Side-chain replacements in a minibinder against a Listeria protein

The target, a 3D domain-containing protein from Listeria, or possibly one domain of it: MQVNTEKINKTRDIKKSENSAENDWQTGEFTAYYPANNALQGGTVTAKGDNLCDSLYYHGYQIVAAPPEIPFDTILEIEVDGQVIKAIVRDRGGAIKGNKFDIAMSNKANAYEFGRKNGRWRIVE

The starting binder, a helical minibinder of 83 residues: SNKRLLREFDKSIPEYMINGGIDWPELISTFDELVAKVKDEKERKRIRELFNEGYEFHEKRDFEKAAEFVDAMLEILVKELLQ

This is the structural model for those sequences.
């Protein structure tokens, strides 16, 4: 099994270096959240210190909460509703595990309009 | 704790609103539990009225009004359960 392990690692490295194909996409479930400054929600500031009241974006990328397996500052492409957005992992959430993501939005009404959607995501750096 | 339960309820409301409120026993059970903890009958009635108004506006796709009524409801729950 030693040879198979080395082969698997090489294959993974090669795919990573050439990886920009359509098959990079993974399915995901997307919700929305917003900055709130009340007794229930103490959060206008992301885990990385961004104030969502100032901007929903970090260096032009839309802020998202992602599962802990995806490192902070990872750049993602997210496809929902036939649109692709570029996002950056700046936040976490207790319910944000597996293939679930939470997209930062300006207020509760926008989050209600977004709702809960299935889509696709991939890491782009 | 009441704060965690109320926070979880608040986070679940968008899903309830989108799916038309039907067959969401977990959210309804959580809502009923929270309302039952409110001692004042007048406040319990007002909480349910505000929740229903928020839902009605969401059905009309008036998301600003829906959010306003839900926020008004949550303010009462916070006052009654978290002070």
């Amino acid at each position: 099994m030693q040879v198979n392990t080395e082969k698997i690692n090489k294959t993974r490295d090669i795919k990573k270096s050439e990886n920009s194909a359509e098959n990079d996409w993974q399915t995901g479930e997307f919700t929305a959240y917003y900055p709130a400054n009340n007794a229930l929600q103490g959060g206008t500031v992301t885990a990385k210190g961004d104030n969502l009241c100032d901007s929903l974006y970090y260096h032009g990328y839309q802020i998202v909460a992602a599962p802990p397996e995806i490192p902070f500052d990872t750049i993602l492409e997210i496809e929902v509703d036939g649109q692709v957005i570029k996002a950056i992992v700046r936040d976490r959430g207790g319910a944000i595990k597996g293939n679930k993501f939470d997209i930062a939005m300006s207020n509760k009404a926008n989050a209600y309009e977004f709702g809960r959607k299935n889509g696709r995501w991939r890491i782009v750096e | 704790s009441n704060k965690r339960l109320l926070r979880e309820f608040d986070k679940s409301i968008p899903e309830y609103m989108i799916n038309g409120g039907i067959d969401w026993p977990e959210l309804i059970s959580t809502f009923d539990e929270l309302v039952a903890k409110v001692k004042d009958e007048k406040e319990r009635k007002r909480i349910r009225e505000l929740f229903n108004e928020g839902y009605e506006f969401h059905e009309k796709r008036d998301f600003e009004k829906a959010a306003e009524f839900v926020d008004a409801m949550l303010e009462i729950l916070v006052k009654e359960l978290l002070q």

The site combines a target helix carrying K108, A109, A111, Y112 and E113, the strand residues T31 and A32, and loops carrying Y34, N38 to Q41, G115 and R116. The starting binder meets it mainly with helices 1 and 4, plus H58 from helix 3. All structures and outcomes here are computed predictions, and none has been checked by experiment.

Each variant makes one replacement in the binder and is compared with the reference, the best design up to that point.

F63, in binder helix 4, rests against the target's A109, Y112 and E113. What does F63Y do?

Result: It is predicted to bind better and becomes the reference. Tyrosine keeps the same partners. Elsewhere, binder R7 gains a backbone hydrogen bond to target Q41, and binder E15 reaches target T31 and swaps its salt bridge from R116 to K100, while binder K3 loses its bond to target A39. The added hydroxyl may suit the polar edge of this patch, but it forms no identified bond, so the cause is uncertain.

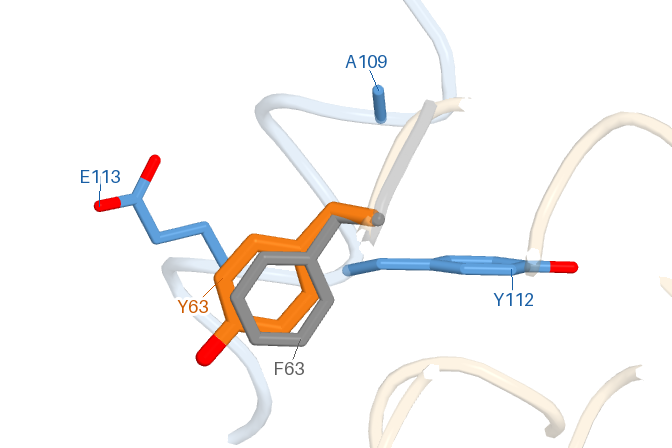
F63Y beside target A109, Y112 and E113, with the old side chain gray, the new one orange and target residues blue. The close-ups each come from a single predicted structure, whose polar contacts are dashed; the text goes by what most predictions agree on, which may be fewer bonds.

P14, in binder helix 1, lies against target A111 and Y112. How does P14D fare?

Result: It is predicted to improve binding, so the reference now carries F63Y+P14D. Aspartate packs against target Y34 and hydrogen-bonds to it. Binder M17 gains contact with target Y112, I18 with A111, and N19 makes a backbone hydrogen bond to R116. The R7 backbone bond to Q41 and the salt bridge from binder D10 to target K108 disappear, and binder I13 eases away from Y112. The new polar contact probably helps, and removing proline may let the helix settle differently.

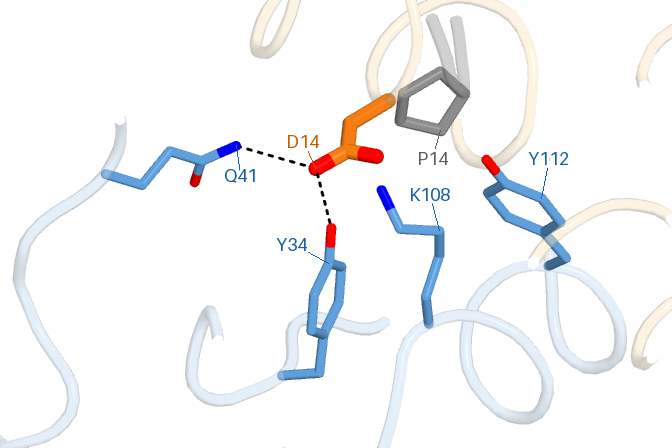
P14D with target Y34, Q41, K108 and Y112, the old binder overlaid on the new pose.

W24, in binder helix 2, has no lasting contact with the target. Does W24E make a difference?

Result: Predicted binding is about the same, and the reference stays. Glutamate makes no steady contact either, which probably explains why so large a change in size and charge goes unnoticed.

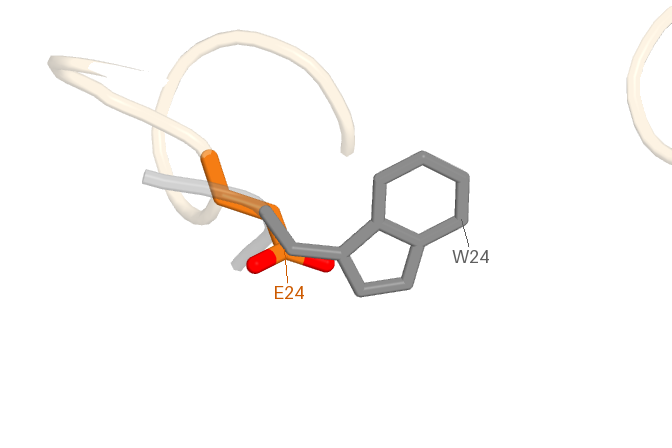
W24E, with no target residue near enough to draw.

N19, in binder helix 1, touches target T31 and has a backbone hydrogen bond to R116. What follows from N19S?

Result: No clear change in binding is predicted, and serine is not adopted. It gives up T31 but keeps the bond to R116, while binder R7 gains packing against target L40. The backbone bond seems to matter more than the asparagine side chain.

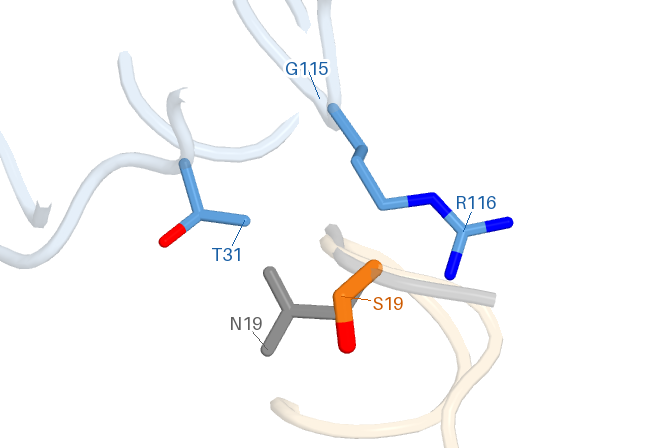
N19S near target T31, G115 and R116.

R61 sits in a binder loop without steady target contact. What is expected of R61K?

Result: The variant is predicted to bind about as well as the reference, which is kept. Lysine preserves the positive charge and likewise stays clear of the target, so the interface has little to respond to.

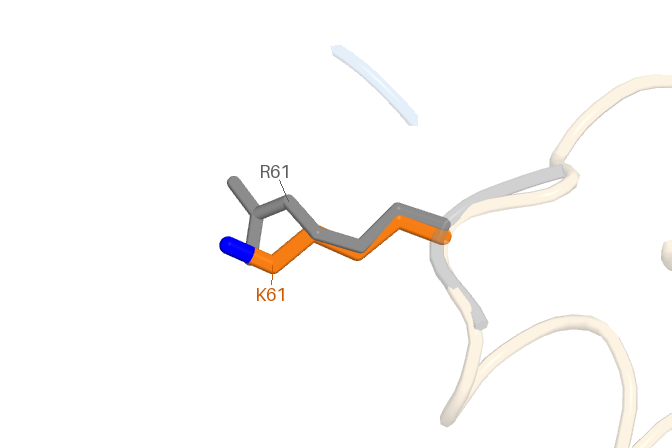
R61K, with no target residue within drawing range.

H58, in binder helix 3, leans on target Y112. How does H58F compare?

Result: It is predicted to bind worse and is dropped. Phenylalanine still meets Y112, and binder D14 even gains a salt bridge to target K108, along with packing and a hydrogen bond to Y112. However, binder I18 loses target A111, and N19 loses its bond to R116. The larger, nonpolar ring may shift the fit around Y112 at the expense of that end of helix 1.

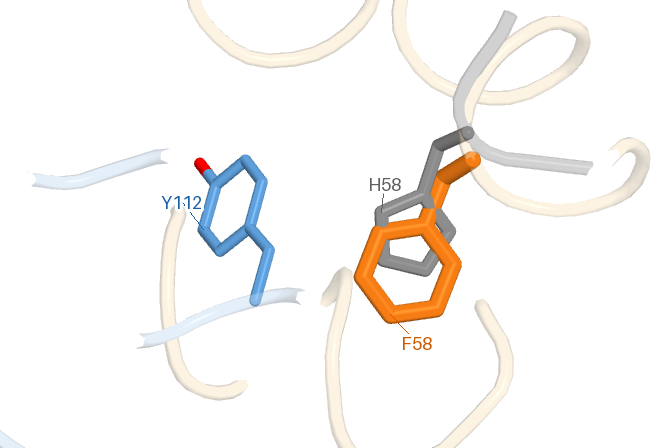
H58F next to target Y112.

R7, in binder helix 1, hydrogen-bonds to the backbone of target L40. What happens with R7H?

Result: Binding is predicted to be essentially unchanged, so arginine stays. Histidine maintains the bond to L40 and also rests on target Q41. A backbone partner needs no opposite charge, which may be why arginine's charge is dispensable.

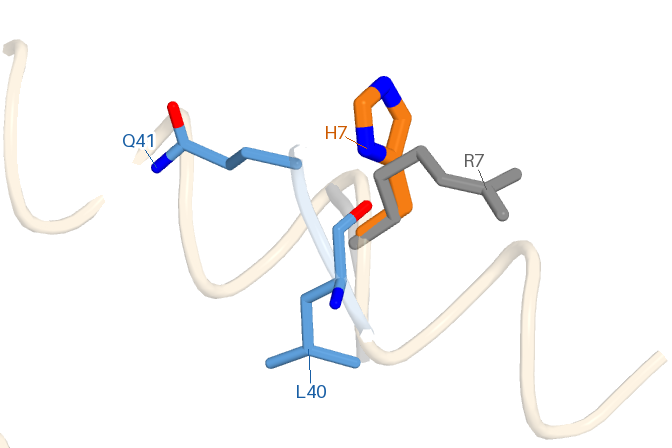
R7H with target L40 and Q41.

Binder N19 contacts target T31 and bonds through its backbone to R116. What is the effect of N19P?

Result: It is predicted to impair binding greatly and is discarded. Proline has no steady target contact. Binder M17 loses target Y112, and I18 loses both A111 and Y112. Binder R7 and I13 gain packing against L40 and Y112, respectively, and the D10 salt bridge to K108 returns, but these do not compensate. Proline restricts the backbone and lacks an amide hydrogen, so it probably disrupts a local shape that serine preserves.

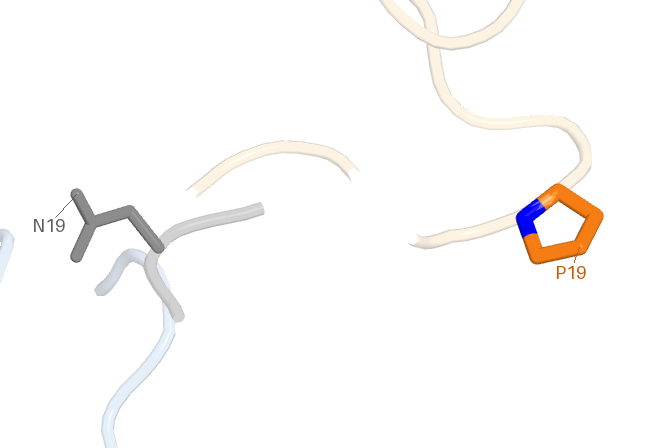
N19P, with the old binder overlaid on the new pose and no target residue close enough to show.

K3, in binder helix 1, only grazes target A39 in the reference. Does K3L alter binding?

Result: The prediction is much the same, and the replacement is not kept. Leucine just brushes target L40, and binder R7 gains packing there. Position 3 is apparently too peripheral for a hydrophobic side chain to bury much surface.

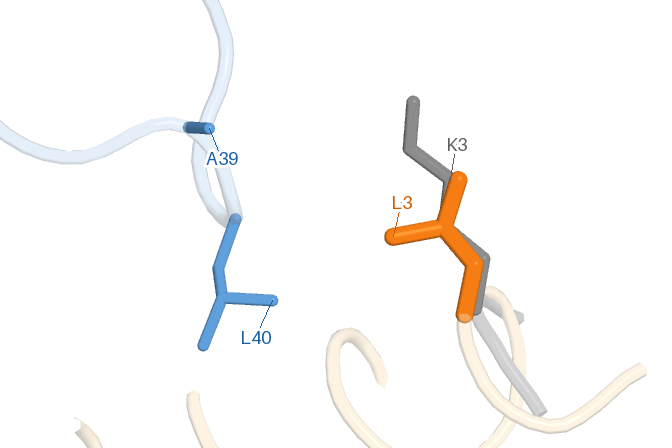
K3L near target A39 and L40.

Binder R7 makes its hydrogen bond to the target's L40 backbone. How does R7Q perform?

Result: It is predicted to bind neither clearly better nor worse, leaving the reference in place. Glutamine retains the bond and packs against L40 as well. Arginine, histidine and glutamine can all donate hydrogen bonds, which plausibly makes them interchangeable here.

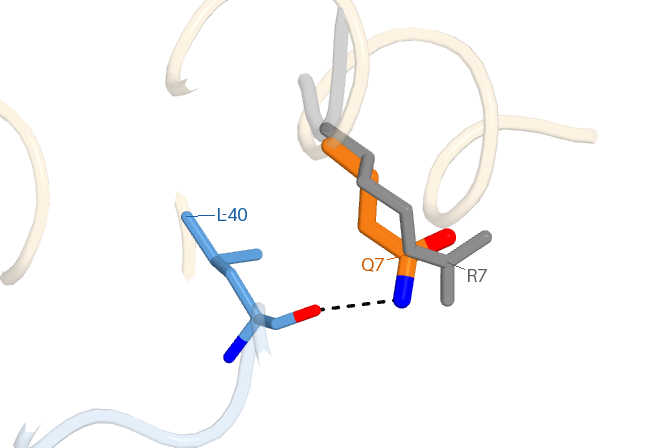
R7Q beside target L40.

V70, in binder helix 4, makes only light contact with target K108 and Y112. What does V70R bring?

Result: The variant is predicted to bind far worse and is rejected. It has no reliable modelled placement on the target, so its contacts cannot be read. A long, positive side chain may be too bulky for this spot and may be repelled by K108.

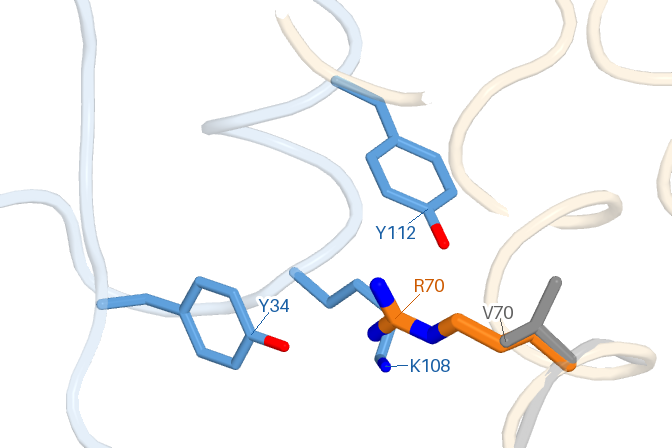
V70R with target Y34, K108 and Y112, the variant overlaid on the reference pose.

Binder N19 lies against target T31, its backbone bonded to R116. How does N19D turn out?

Result: Predicted binding holds roughly level, and asparagine remains. Aspartate keeps the backbone bond and forms salt bridges with target K100 and R116, but also sits near the negative target E29. Attraction and repulsion may offset each other, and exposed salt bridges often contribute little.

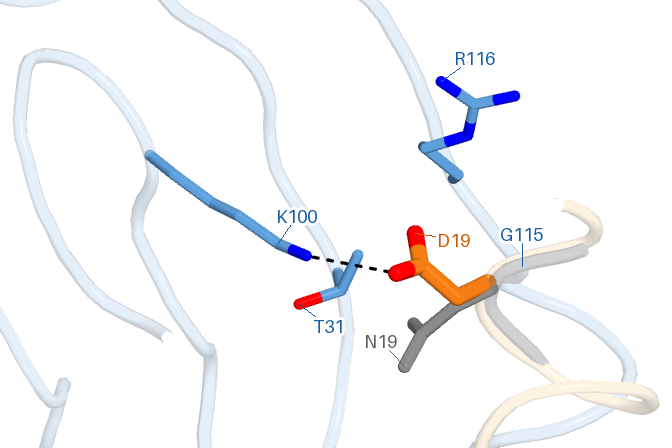
N19D among target T31, K100, G115 and R116.

A66, in binder helix 4, sits against target Y112. What comes of A66Y?

Result: It is predicted to impair binding severely and is not carried forward. Tyrosine still contacts Y112, but binder H58 and A67 no longer do, and binder D71 loses its packing against target K108. Binder K11 gains contact with target Q41, and D14 packs on and hydrogen-bonds to Y112. The bulky ring likely wedges apart surfaces that alanine allows to meet.

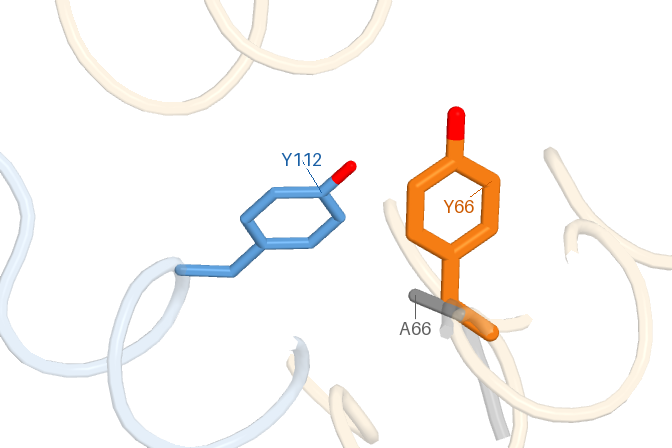
A66Y against target Y112.

Y55, in binder helix 3, makes no consistent target contact. What does Y55F change?

Result: Binding is predicted to stay about the same, as does the reference. Phenylalanine is also out of contact, so the missing hydroxyl presumably has no role at the interface.

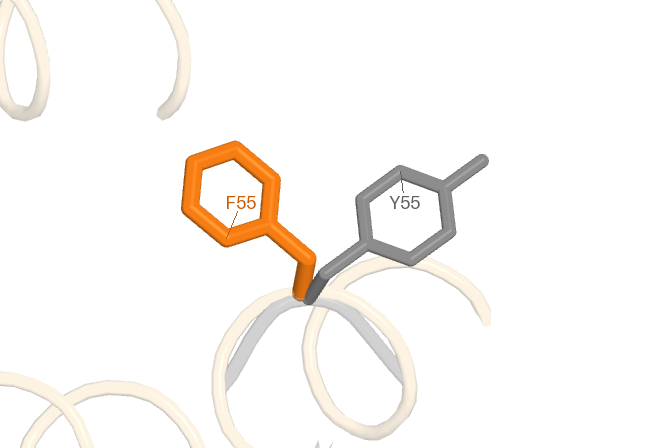
Y55F, with no target residue close enough to include.

D71, in binder helix 4, packs against target K108 and forms a salt bridge with it. How does D71Y compare?

Result: It is predicted to bind much worse and is set aside. No dependable bound pose emerges, so any explanation is tentative. Tyrosine removes the charge that pairs with K108 and adds considerable bulk, and this variant cannot separate the two effects.

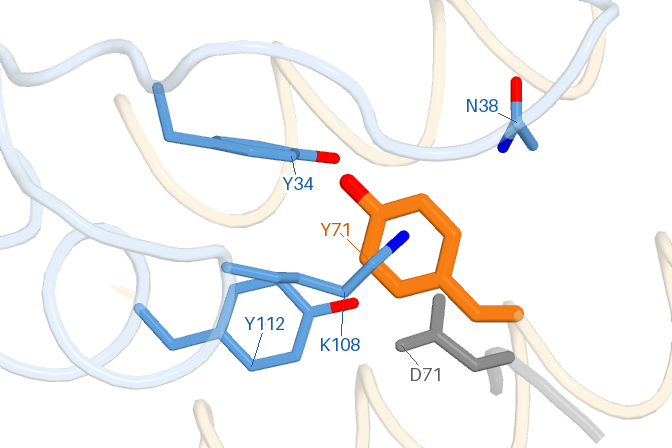
D71Y with target Y34, N38, K108 and Y112, the variant overlaid on the reference pose.

Binder Y63 covers target A109, Y112 and E113. What happens with Y63I?

Result: The replacement is predicted to impair binding sharply, and tyrosine is retained. The variant cannot be placed on the target with confidence. Both phenylalanine and tyrosine span this patch, which suggests that it needs a broad, flat ring that the shorter, branched isoleucine cannot supply.

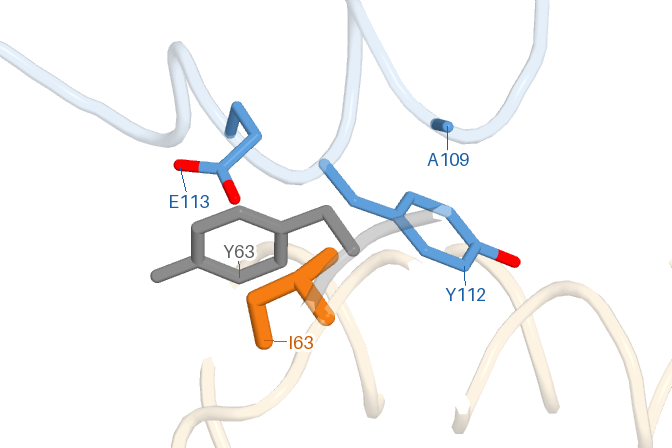
Y63I by target A109, Y112 and E113.

Binder D14 packs against target Y34 and hydrogen-bonds to it. What is expected of D14G?

Result: It is predicted to bind far worse, so aspartate stays. Glycine loses Y34 and only skims target Y112 and G115. The missing side chain and a more flexible helix are both plausible causes. The outcome also suggests that the earlier gain from P14D involves more than removing proline.

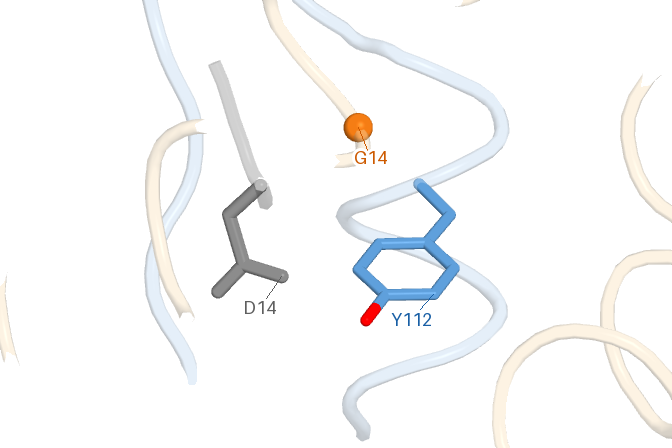
D14G near target Y112, the old binder overlaid on the new pose.

I13, in binder helix 1, has only a glancing contact with target Y112. How does I13F fare?

Result: No appreciable change in binding is predicted, and it is not adopted. Phenylalanine makes no steady target contact. The larger ring apparently finds nothing to pack against, and the lost contact is probably too faint to matter.

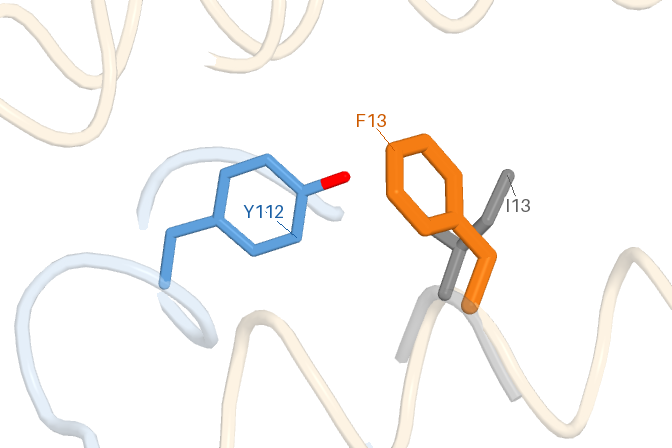
I13F near target Y112.

The best design overall carries F63Y+P14D. It is predicted to bind far better than the starting binder, with a confidently modelled interface.

Its sequence: SNKRLLREFDKSIDEYMINGGIDWPELISTFDELVAKVKDEKERKRIRELFNEGYEFHEKRDYEKAAEFVDAMLEILVKELLQ

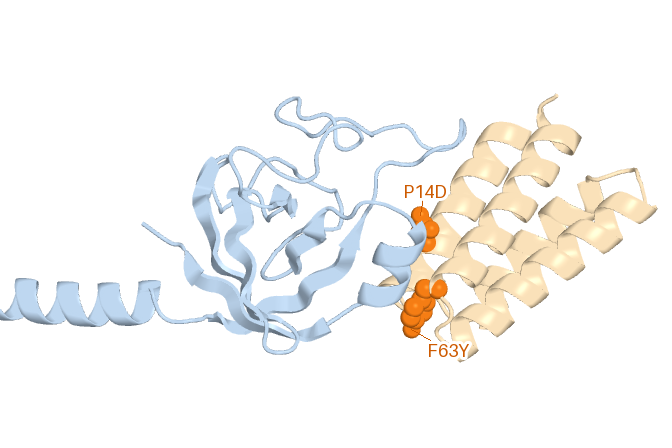
The whole final complex, with the target pale blue, the binder pale orange and the side chains that differ from the start shown as orange spheres.

The predictions favor a binder that closely surrounds target Y112, here with M17, I18, H58, Y63, A66 and A67. Binder position 63 calls for an aromatic ring, with tyrosine ahead of phenylalanine and isoleucine a poor substitute. Histidine is preferred to phenylalanine at 58. Small side chains suit 66 and 70, while aspartate at 71 pairs with target K108. Tyrosine at 66 or 71 and arginine at 70 are best avoided.

Along binder helix 1, the predictions favor aspartate at 14, bonded to target Y34, over proline or glycine. Position 19 accepts asparagine, serine or aspartate, all of which keep the backbone bond to target R116, but not proline. Position 7 accepts each hydrogen-bond donor tried opposite the target's L40 backbone. Binder L6, D10 and V78 also pack against L40, and D10 bonds to target Q41, though no variant probes these positions. The replacements tried at binder positions 3, 13, 24, 55 and 61, which have little or no target contact, leave predicted binding about the same.